User: The target is a C2 domain-containing protein from Caryophyllales.

Target sequence: MHPQYSQQRMLEINVISAEDLRINGRPIKNNAIAHVRLNNDTEVASTRVDKNGGSYPLWNDKIDLKFPCNAKEIIVQVCCDNNLIGQTIIPAKDIIEDYIPSSYLHLLSYRLRDRQSRRNGIINLSIRVRDC

Starting minibinder: MSDLLELTEEELIRRFEIAASVIREEVGDPDASIAFTANEKGNKVTVYAKTPSGTEDATLKIKSEDGKIPWPVPADLLN

Predicted complex (target, then binder):
């Protein structure tokens, strides 16, 4: 059965900060940016470029994304100068469970991994689901 | 913004970053992903840790109350 009874839901995301971002084994110098998307969606929301935090960027950027009920994953990618530093995949079930009210705030500190699945940094963010 | 929480969102975030680091060390897995789920008032928080193995997303539930970020967060790190 396909979920065809979608409500208009929004993700309110605060992309807070990242930690210990590296390129070729060395801390990045600056220009970290985060991109957030859903798994099968062309909609991408991005932070501003962090110019001051180096390998520990601090954005506190609020992002809104539409969150259709068939979305299964939220993908967060952190880049520096158009190079992927690391990404994480947040399963929708981590923020939507039958027993957790949609208004709850989810604070996530998730491991970022590069294209070879090696550890590269941590992403810190919050997510709240809004029903409309 | 009907009800202000005992802690502001900024203070919750600050405490969360400290607590996530401590919890990651306590579970003994630097790869653990840490999630807090806070009620609307921010005064009840459930914490869980996930590891990269697909079958051991064991949820370590640590309840905190009154918007306090989960222990064990040493008091000197809260400042």
């Amino acid at each position: 059965m396909h979920p065809q009874y979608s409500q208009q839901r929004m993700l309110e995301i605060n992309v807070i900060s990242a930690e210990d971002l590296r390129i070729n084994g060395r801390p990045i110098k600056n220009n970290a940016i985060a991109h957030v998307r859903l798994n099968n969606d062309t909609e991408v929301a991005s932070t501003r470029v962090d110019k001051n935090g180096g390998s520990y960027p601090l954005w506190n950027d609020k992002i809104d994304l539409k969150f259709p009920c068939n979305a299964k994953e939220i993908i967060v990618q952190v880049c520096c100068d158009n190079n992927l530093i690391g990404q994480t995949i947040i399963p929708a079930k981590d923020i939507i469970e039958d027993y957790i009210p949609s208004s709850y705030l989810h604070l996530l500190s998730y491991r970022l991994r590069d294209r070879q699945s090696r550890r590269n940094g941590i992403i810190n963010l919050s997510i709240r689901v809004r029903d409309c | 913004m009907s009800d202000l929480l005992e802690l502001t969102e900024e203070e919750l975030i600050r405490r969360f970053e400290i607590a996530a680091s401590v919890i990651r060390e306590e579970v003994g897995d630097p790869d653990a992903s840490i999630a807090f789920t806070a009620n609307e008032k921010g005064n009840k928080v459930t914490v869980y840790a996930k590891t990269p193995s697909g079958t051991e997303d064991a949820t370590l539930k640590i309840k905190s109350e009154d918007g306090k970020i989960p222990w064990p967060v040493p008091a000197d790190l809260l400042n």

Model: All structures and effects on binding here are a model's predictions, presumably reasonable guesses rather than measurements.

User: What do E17R and D31N do? Binder E17, in the first helix, grazes target I16 and S17, while D31, in a loop, forms salt bridges with target R113 and R119.

Model: The calculation disfavors this design, so the start remains the baseline. The binder docks differently, and neither new residue keeps a steady contact. Losing a negative charge beside the target's arginines may hurt, but E17R could also be responsible.

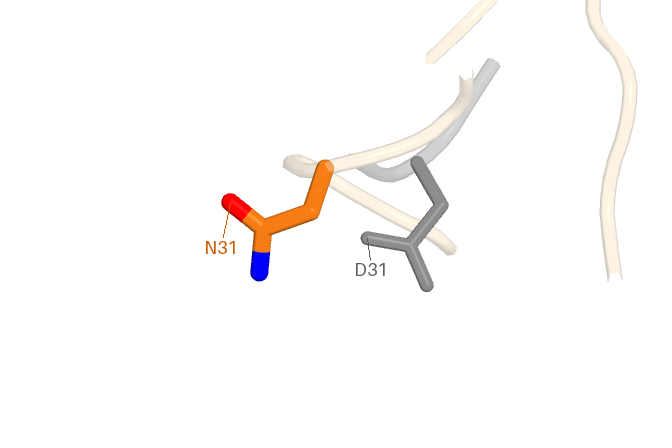
D31N with the old binder overlaid on the new pose, old side chain gray and new orange; target residues, blue in close-ups, are too distant to appear. These views use one predicted model apiece and draw its polar contacts as dashes; the discussion ignores those that don't recur across predictions.

User: What about A35W? This alanine, on the binder's first strand, brushes target L107, L108 and Y110.

Model: Predicted binding is about the same, and the baseline stands. The tryptophan packs against target D94, L108 and Y110 and hydrogen-bonds to the D94 backbone. Accommodating its bulk may offset those gains.

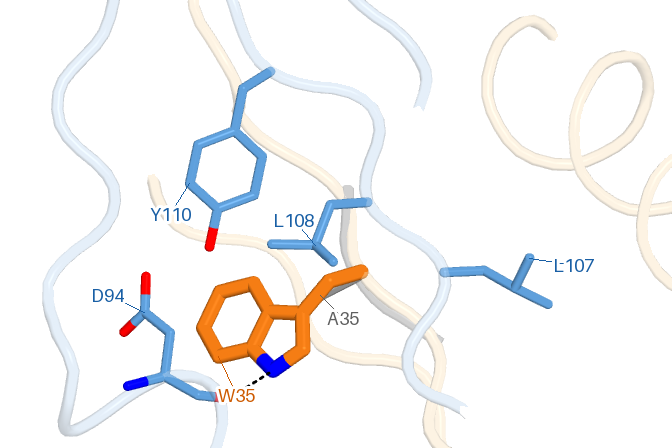
A35W beside target D94, L107, L108 and Y110.

User: And A35Q, at the same lightly touching position?

Model: This design is more likely to bind, by the model, and becomes the baseline. The glutamine rests against target D94 and L108 and hydrogen-bonds to Y110 and the D94 backbone. A medium-sized side chain seems to fill this space comfortably.

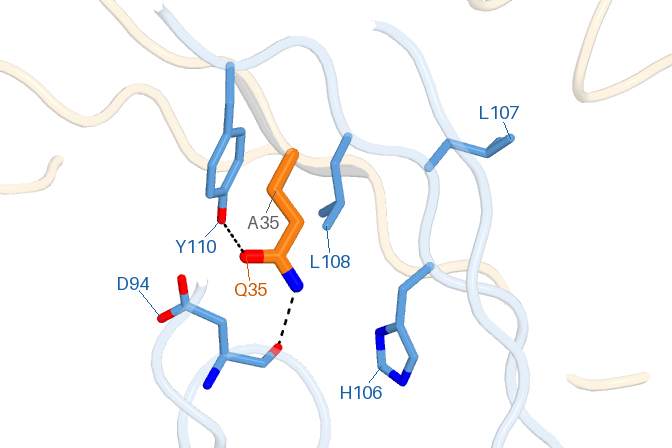
A35Q with target D94, H106, L107, L108 and Y110.

User: Suppose Q35A, at the residue contacting target D94, L108 and Y110, comes with T59S, in a binder loop with no steady contact?

Model: Predicted binding is weaker, so both are dropped. A35 packs only on target Y110, and S59 stays unengaged. Binder E9 also loses its salt bridge to target R128, and binder F36 its packing on L107. Given the preceding design, removing glutamine is the likelier cause.

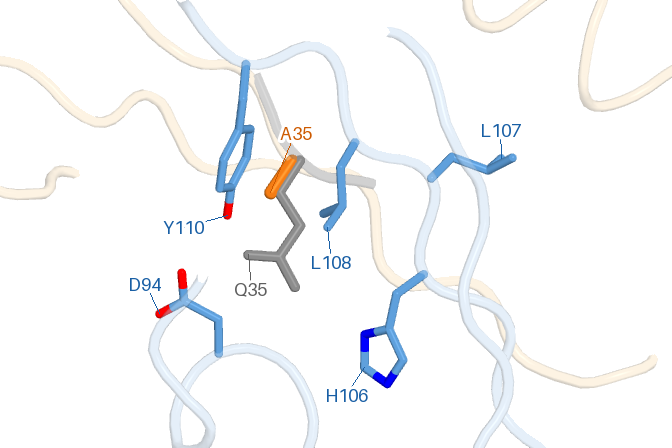
Q35A near target D94, H106, L107, L108 and Y110.

User: How does Q35V fare, given the glutamine's hydrogen bonds to target D94 and Y110?

Model: The calculation has no clear preference, and Q35 stays. Valine packs on target L108 and Y110 without those bonds, suggesting that modest packing can serve as well.

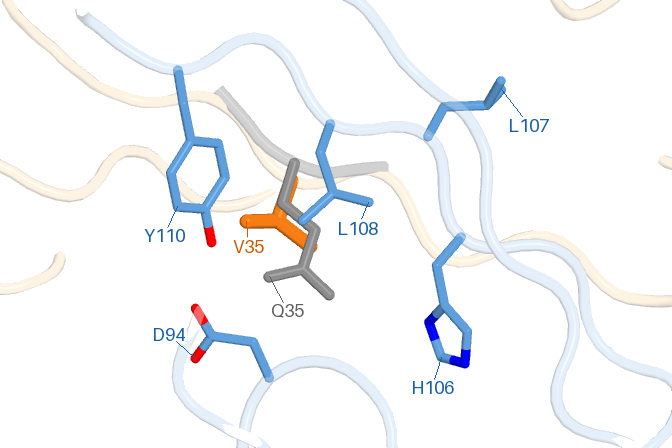
Q35V among target D94, H106, L107, L108 and Y110.

User: What about A38V, where the binder's first strand makes a backbone hydrogen bond with target L105?

Model: Predicted binding hardly changes, and the baseline holds. The bond survives, as it needs no particular side chain, though binder E9 loses contact with target L105 and R128.

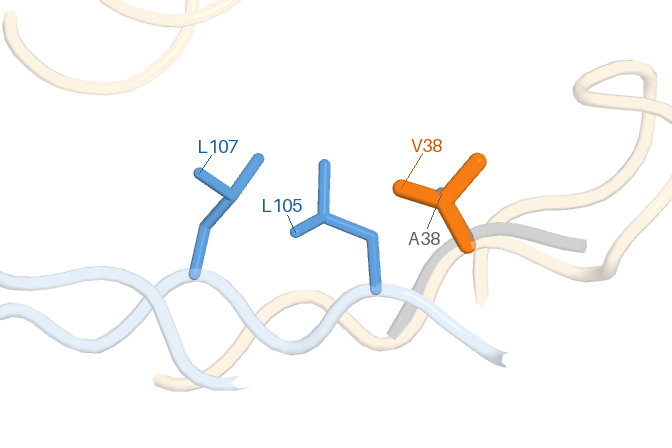
A38V beside target L105 and L107.

User: How about E17L with K50R? Binder E17 grazes target I16. K50, on the second strand, forms a salt bridge with target D94, and packs on and hydrogen-bonds to Y110.

Model: The pair is favored by the calculation and enters the baseline. L17 packs on target N124. R50 keeps the salt bridge and rests against D94, but leaves Y110 and approaches the like-charged target K93. Binder Q35 stops packing on D94. Leucine may seat the helix better, though either replacement could supply the gain.

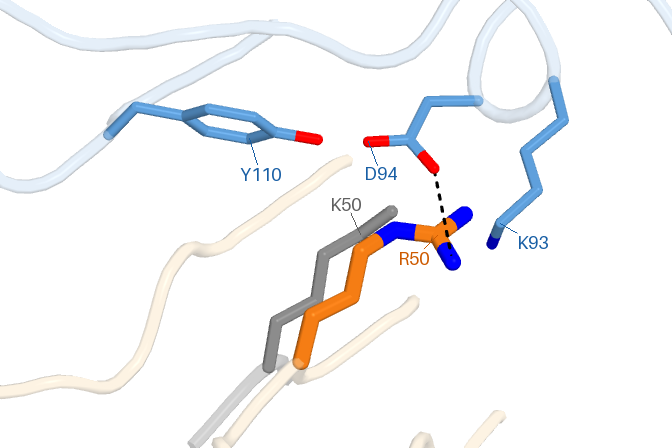
K50R with target K93, D94 and Y110.

User: What happens with F16I and I34V? Binder F16, in the first helix, lies against target L107, L108 and S109, and I34, on the first strand, pairs its backbone with S109.

Model: Predicted binding is much weaker, and neither is kept. V34 preserves the pairing, but the new isoleucine reaches only target L107. Losing the ring's broad coverage is a plausible cause, although I34V is not separately tested.

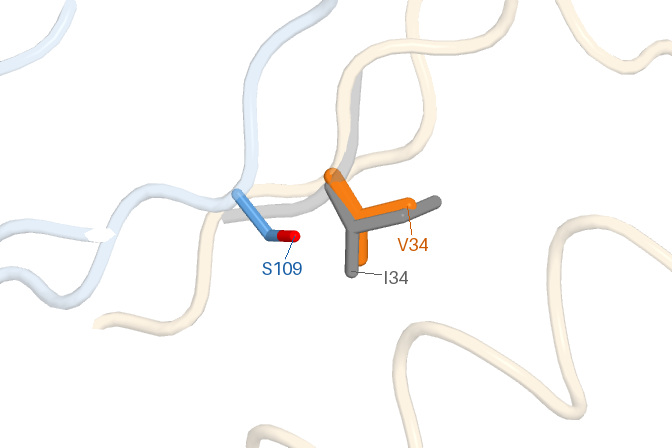
I34V next to target S109.

User: And S33T with K41D? Binder S33, on the first strand, touches target Y110, while K41, in a loop, has no steady partner.

Model: By the model, binding is about as likely, so the baseline stays. T33 still meets Y110, and D41 finds no partner, probably leaving the charge reversal little to act on.

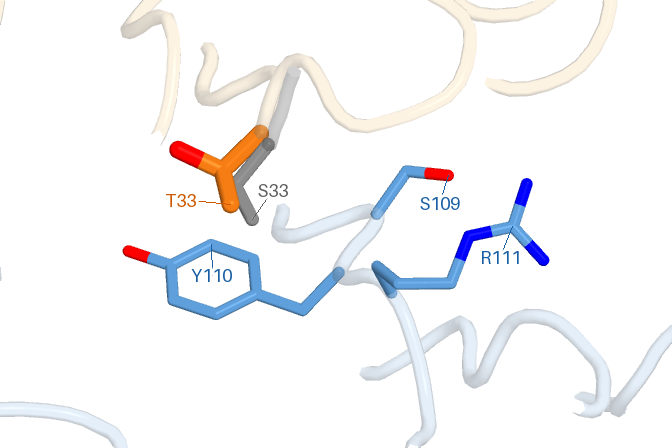
S33T beside target S109, Y110 and R111.

User: What of E40T and Y48E? Binder E40, in a loop, touches and hydrogen-bonds to target S103. Y48, on the second strand, makes no lasting contact.

Model: The calculation is indifferent, and neither carries forward. T40 bonds to the S103 backbone, and E48 remains unengaged. Elsewhere, binder D29 gains salt bridges to target R111 and R119 while binder D31 loses its bridge to R113. These exchanges may cancel out.

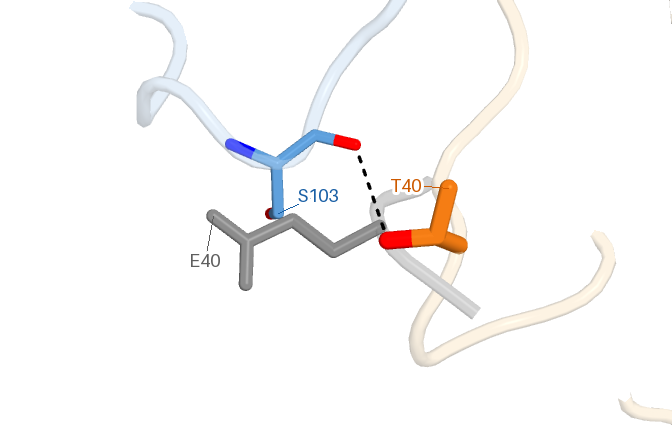
E40T at target S103.

User: How does T37I do? This threonine on the binder's first strand packs against target Y104 and H106 and hydrogen-bonds to H106.

Model: Predicted binding stays level, leaving the baseline in place. Isoleucine gives up the hydrogen bond but extends the packing to target I100, apparently an even trade.

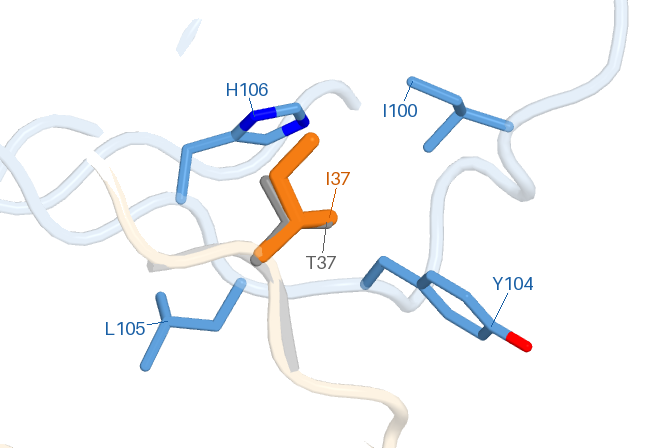
T37I with target I100, Y104, L105 and H106.

User: What about I13V and F16N in the binder's first helix? I13 rests on target I16, and F16 covers target L107, L108 and S109.

Model: This design is far less likely to bind, by the model, and is set aside. V13 touches target I16 and L107, while N16 retains only L107. A small polar residue probably covers this greasy patch poorly. Both designs lacking F16 suffer, though each carries another replacement.

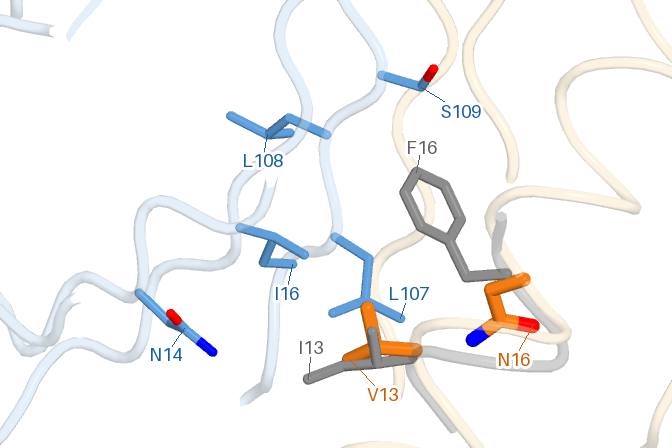
F16N and I13V near target N14, I16, L107, L108 and S109.

User: And R24H? Binder R24, in the first helix, hydrogen-bonds to the side chain and backbone of target S109, packs on I122 and sits near the positive R111.

Model: It is neither favored nor disfavored by the calculation, so R24 stays. Histidine keeps the hydrogen bonds, packs on target S109 and I122, and avoids the like-charge encounter. Bonding to S109 may matter more than charge.

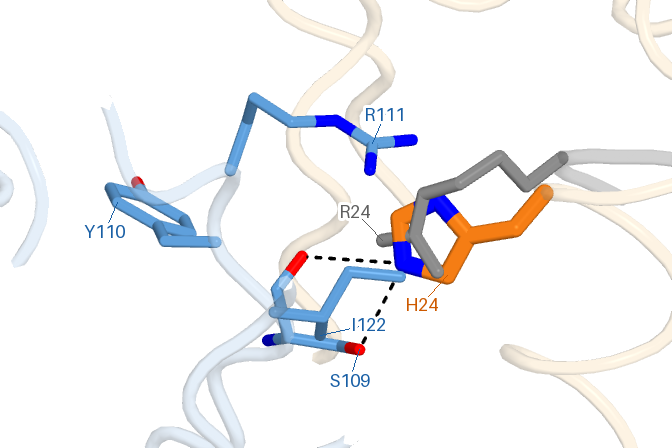
R24H with target S109, Y110, R111 and I122.

User: What if R24T, at that S109 contact, comes with E9Q? Binder E9, in the same helix, packs on target L105 and forms a salt bridge with R128.

Model: The calculation strongly disfavors the pair, and the baseline stands. The model cannot place this binder reliably, so there are no new contacts to interpret. Threonine may be too short to reach S109, and glutamine cannot form a salt bridge, but their effects are inseparable here.

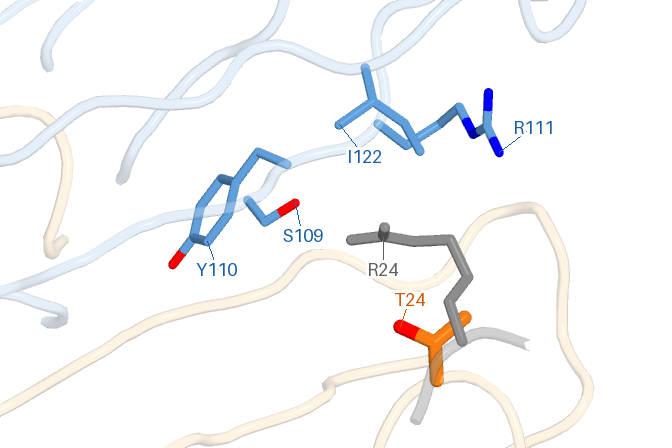
R24T overlaid on the earlier design's pose, with target S109, Y110, R111 and I122.

User: How about A20L with T37I? Binder A20, in the first helix, just brushes target S109, and T37 contacts target Y104 and H106.

Model: Predicted binding is stronger, and both join the baseline. L20 packs on target S109, and I37 on I100, Y104 and H106. Binder D31 gains packing on target R111, while binder R24 leaves I122. Since T37I alone is neutral, leucine filling a gap probably drives the gain, possibly with help from I37.

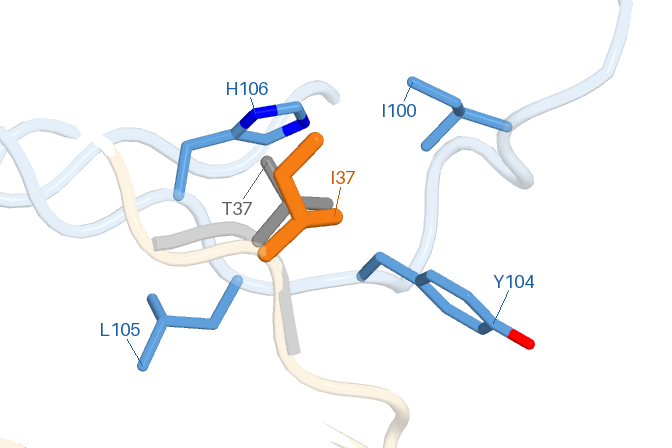
T37I against target I100, Y104, L105 and H106.

User: What do S33T and A38V do together? Binder S33 touches target Y110, and A38 pairs its backbone with target L105.

Model: The model finds binding about equally likely, so the baseline is unchanged. Both contacts persist, and binder L17 gains packing on target I16. Branched residues suit strands, but seem to add little here.

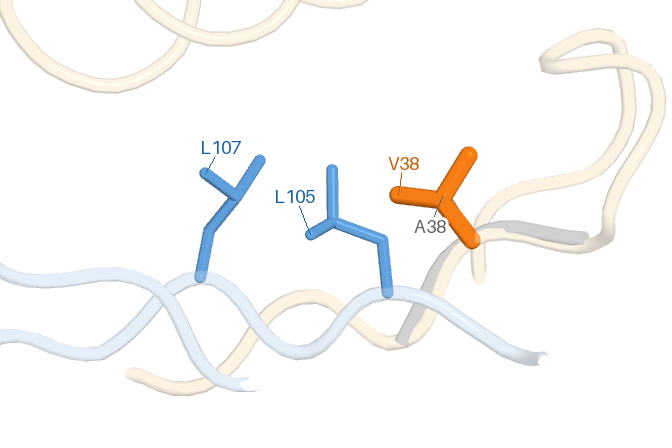
A38V alongside target L105 and L107.

User: And A32L with S33T? Binder A32, in a loop, grazes target S109, while S33 meets target Y110.

Model: Predicted binding is essentially unchanged, and neither is adopted. L32 still only skims S109, and T33 stays on Y110. The extra bulk apparently finds nothing to fill.

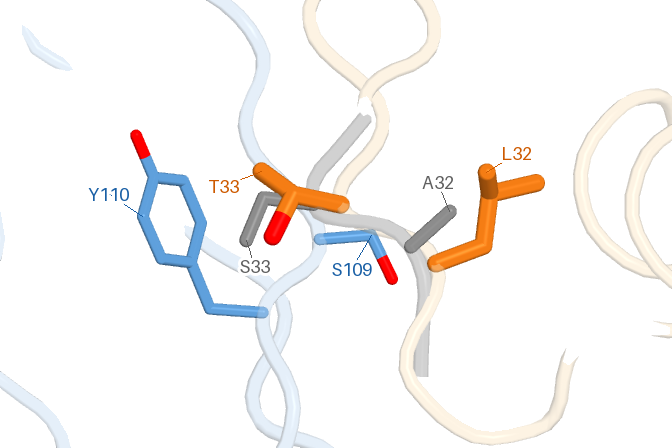
S33T and A32L beside target S109 and Y110.

User: What about R24P with A38G? Binder R24 hydrogen-bonds to target S109, and A38 to the backbone of target L105.

Model: Predicted binding is far weaker, so both are discarded. No dependable docked structure emerges. Proline could disrupt the helix and cannot donate arginine's hydrogen bonds, while glycine could loosen the strand. Either might be responsible.

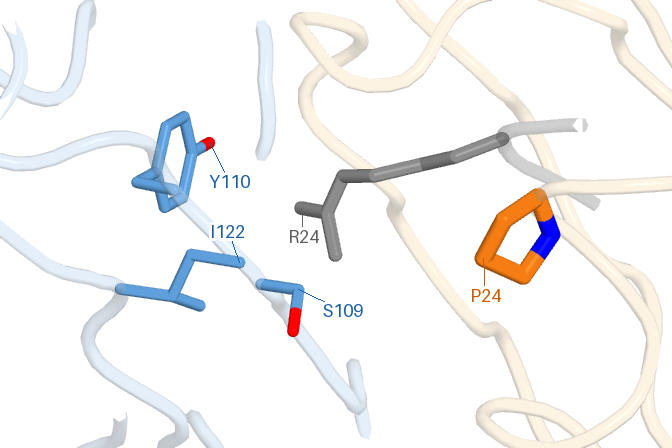
R24P near target S109, Y110 and I122.

User: Which design is best overall?

Model: It is the one carrying E17L, A20L, A35Q, T37I and K50R. The calculation strongly favors it over the start and is confident in its interface.

Final sequence: MSDLLELTEEELIRRFLIALSVIREEVGDPDASIQFIANEKGNKVTVYARTPSGTEDATLKIKSEDGKIPWPVPADLLN

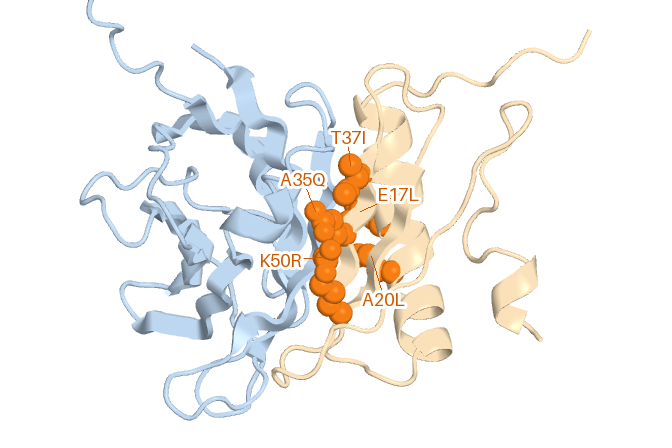
The final complex, target pale blue and binder pale orange, with side chains that differ from the start as orange spheres.

User: What does this target want from a binder?

Model: The predictions favor a strand paired with the target's own, joining the backbones of binder I34, F36 and A38 to target S109, L107 and L105. Binder position 35 suits a medium-sized residue, glutamine or valine, against target L108. Position 37 accepts threonine or isoleucine over target Y104 and H106.

Alongside, the favored helix offers hydrophobic side chains: binder I13 on target I16, F16 across L107 to S109, L17 on N124 and L20 on S109. Binder position 24 takes arginine or histidine, hydrogen-bonding to target S109. Acidic residues meet the target's positive charges, with binder E9 at K62 and R128, and binder D31 at R111, R113 and R119.

The predictions argue against shrinking binder F16, returning position 35 to alanine, neutralizing E9 or D31, putting threonine or proline at 24, and placing glycine at 38. Most of these warnings come from paired replacements, so individual blame remains uncertain.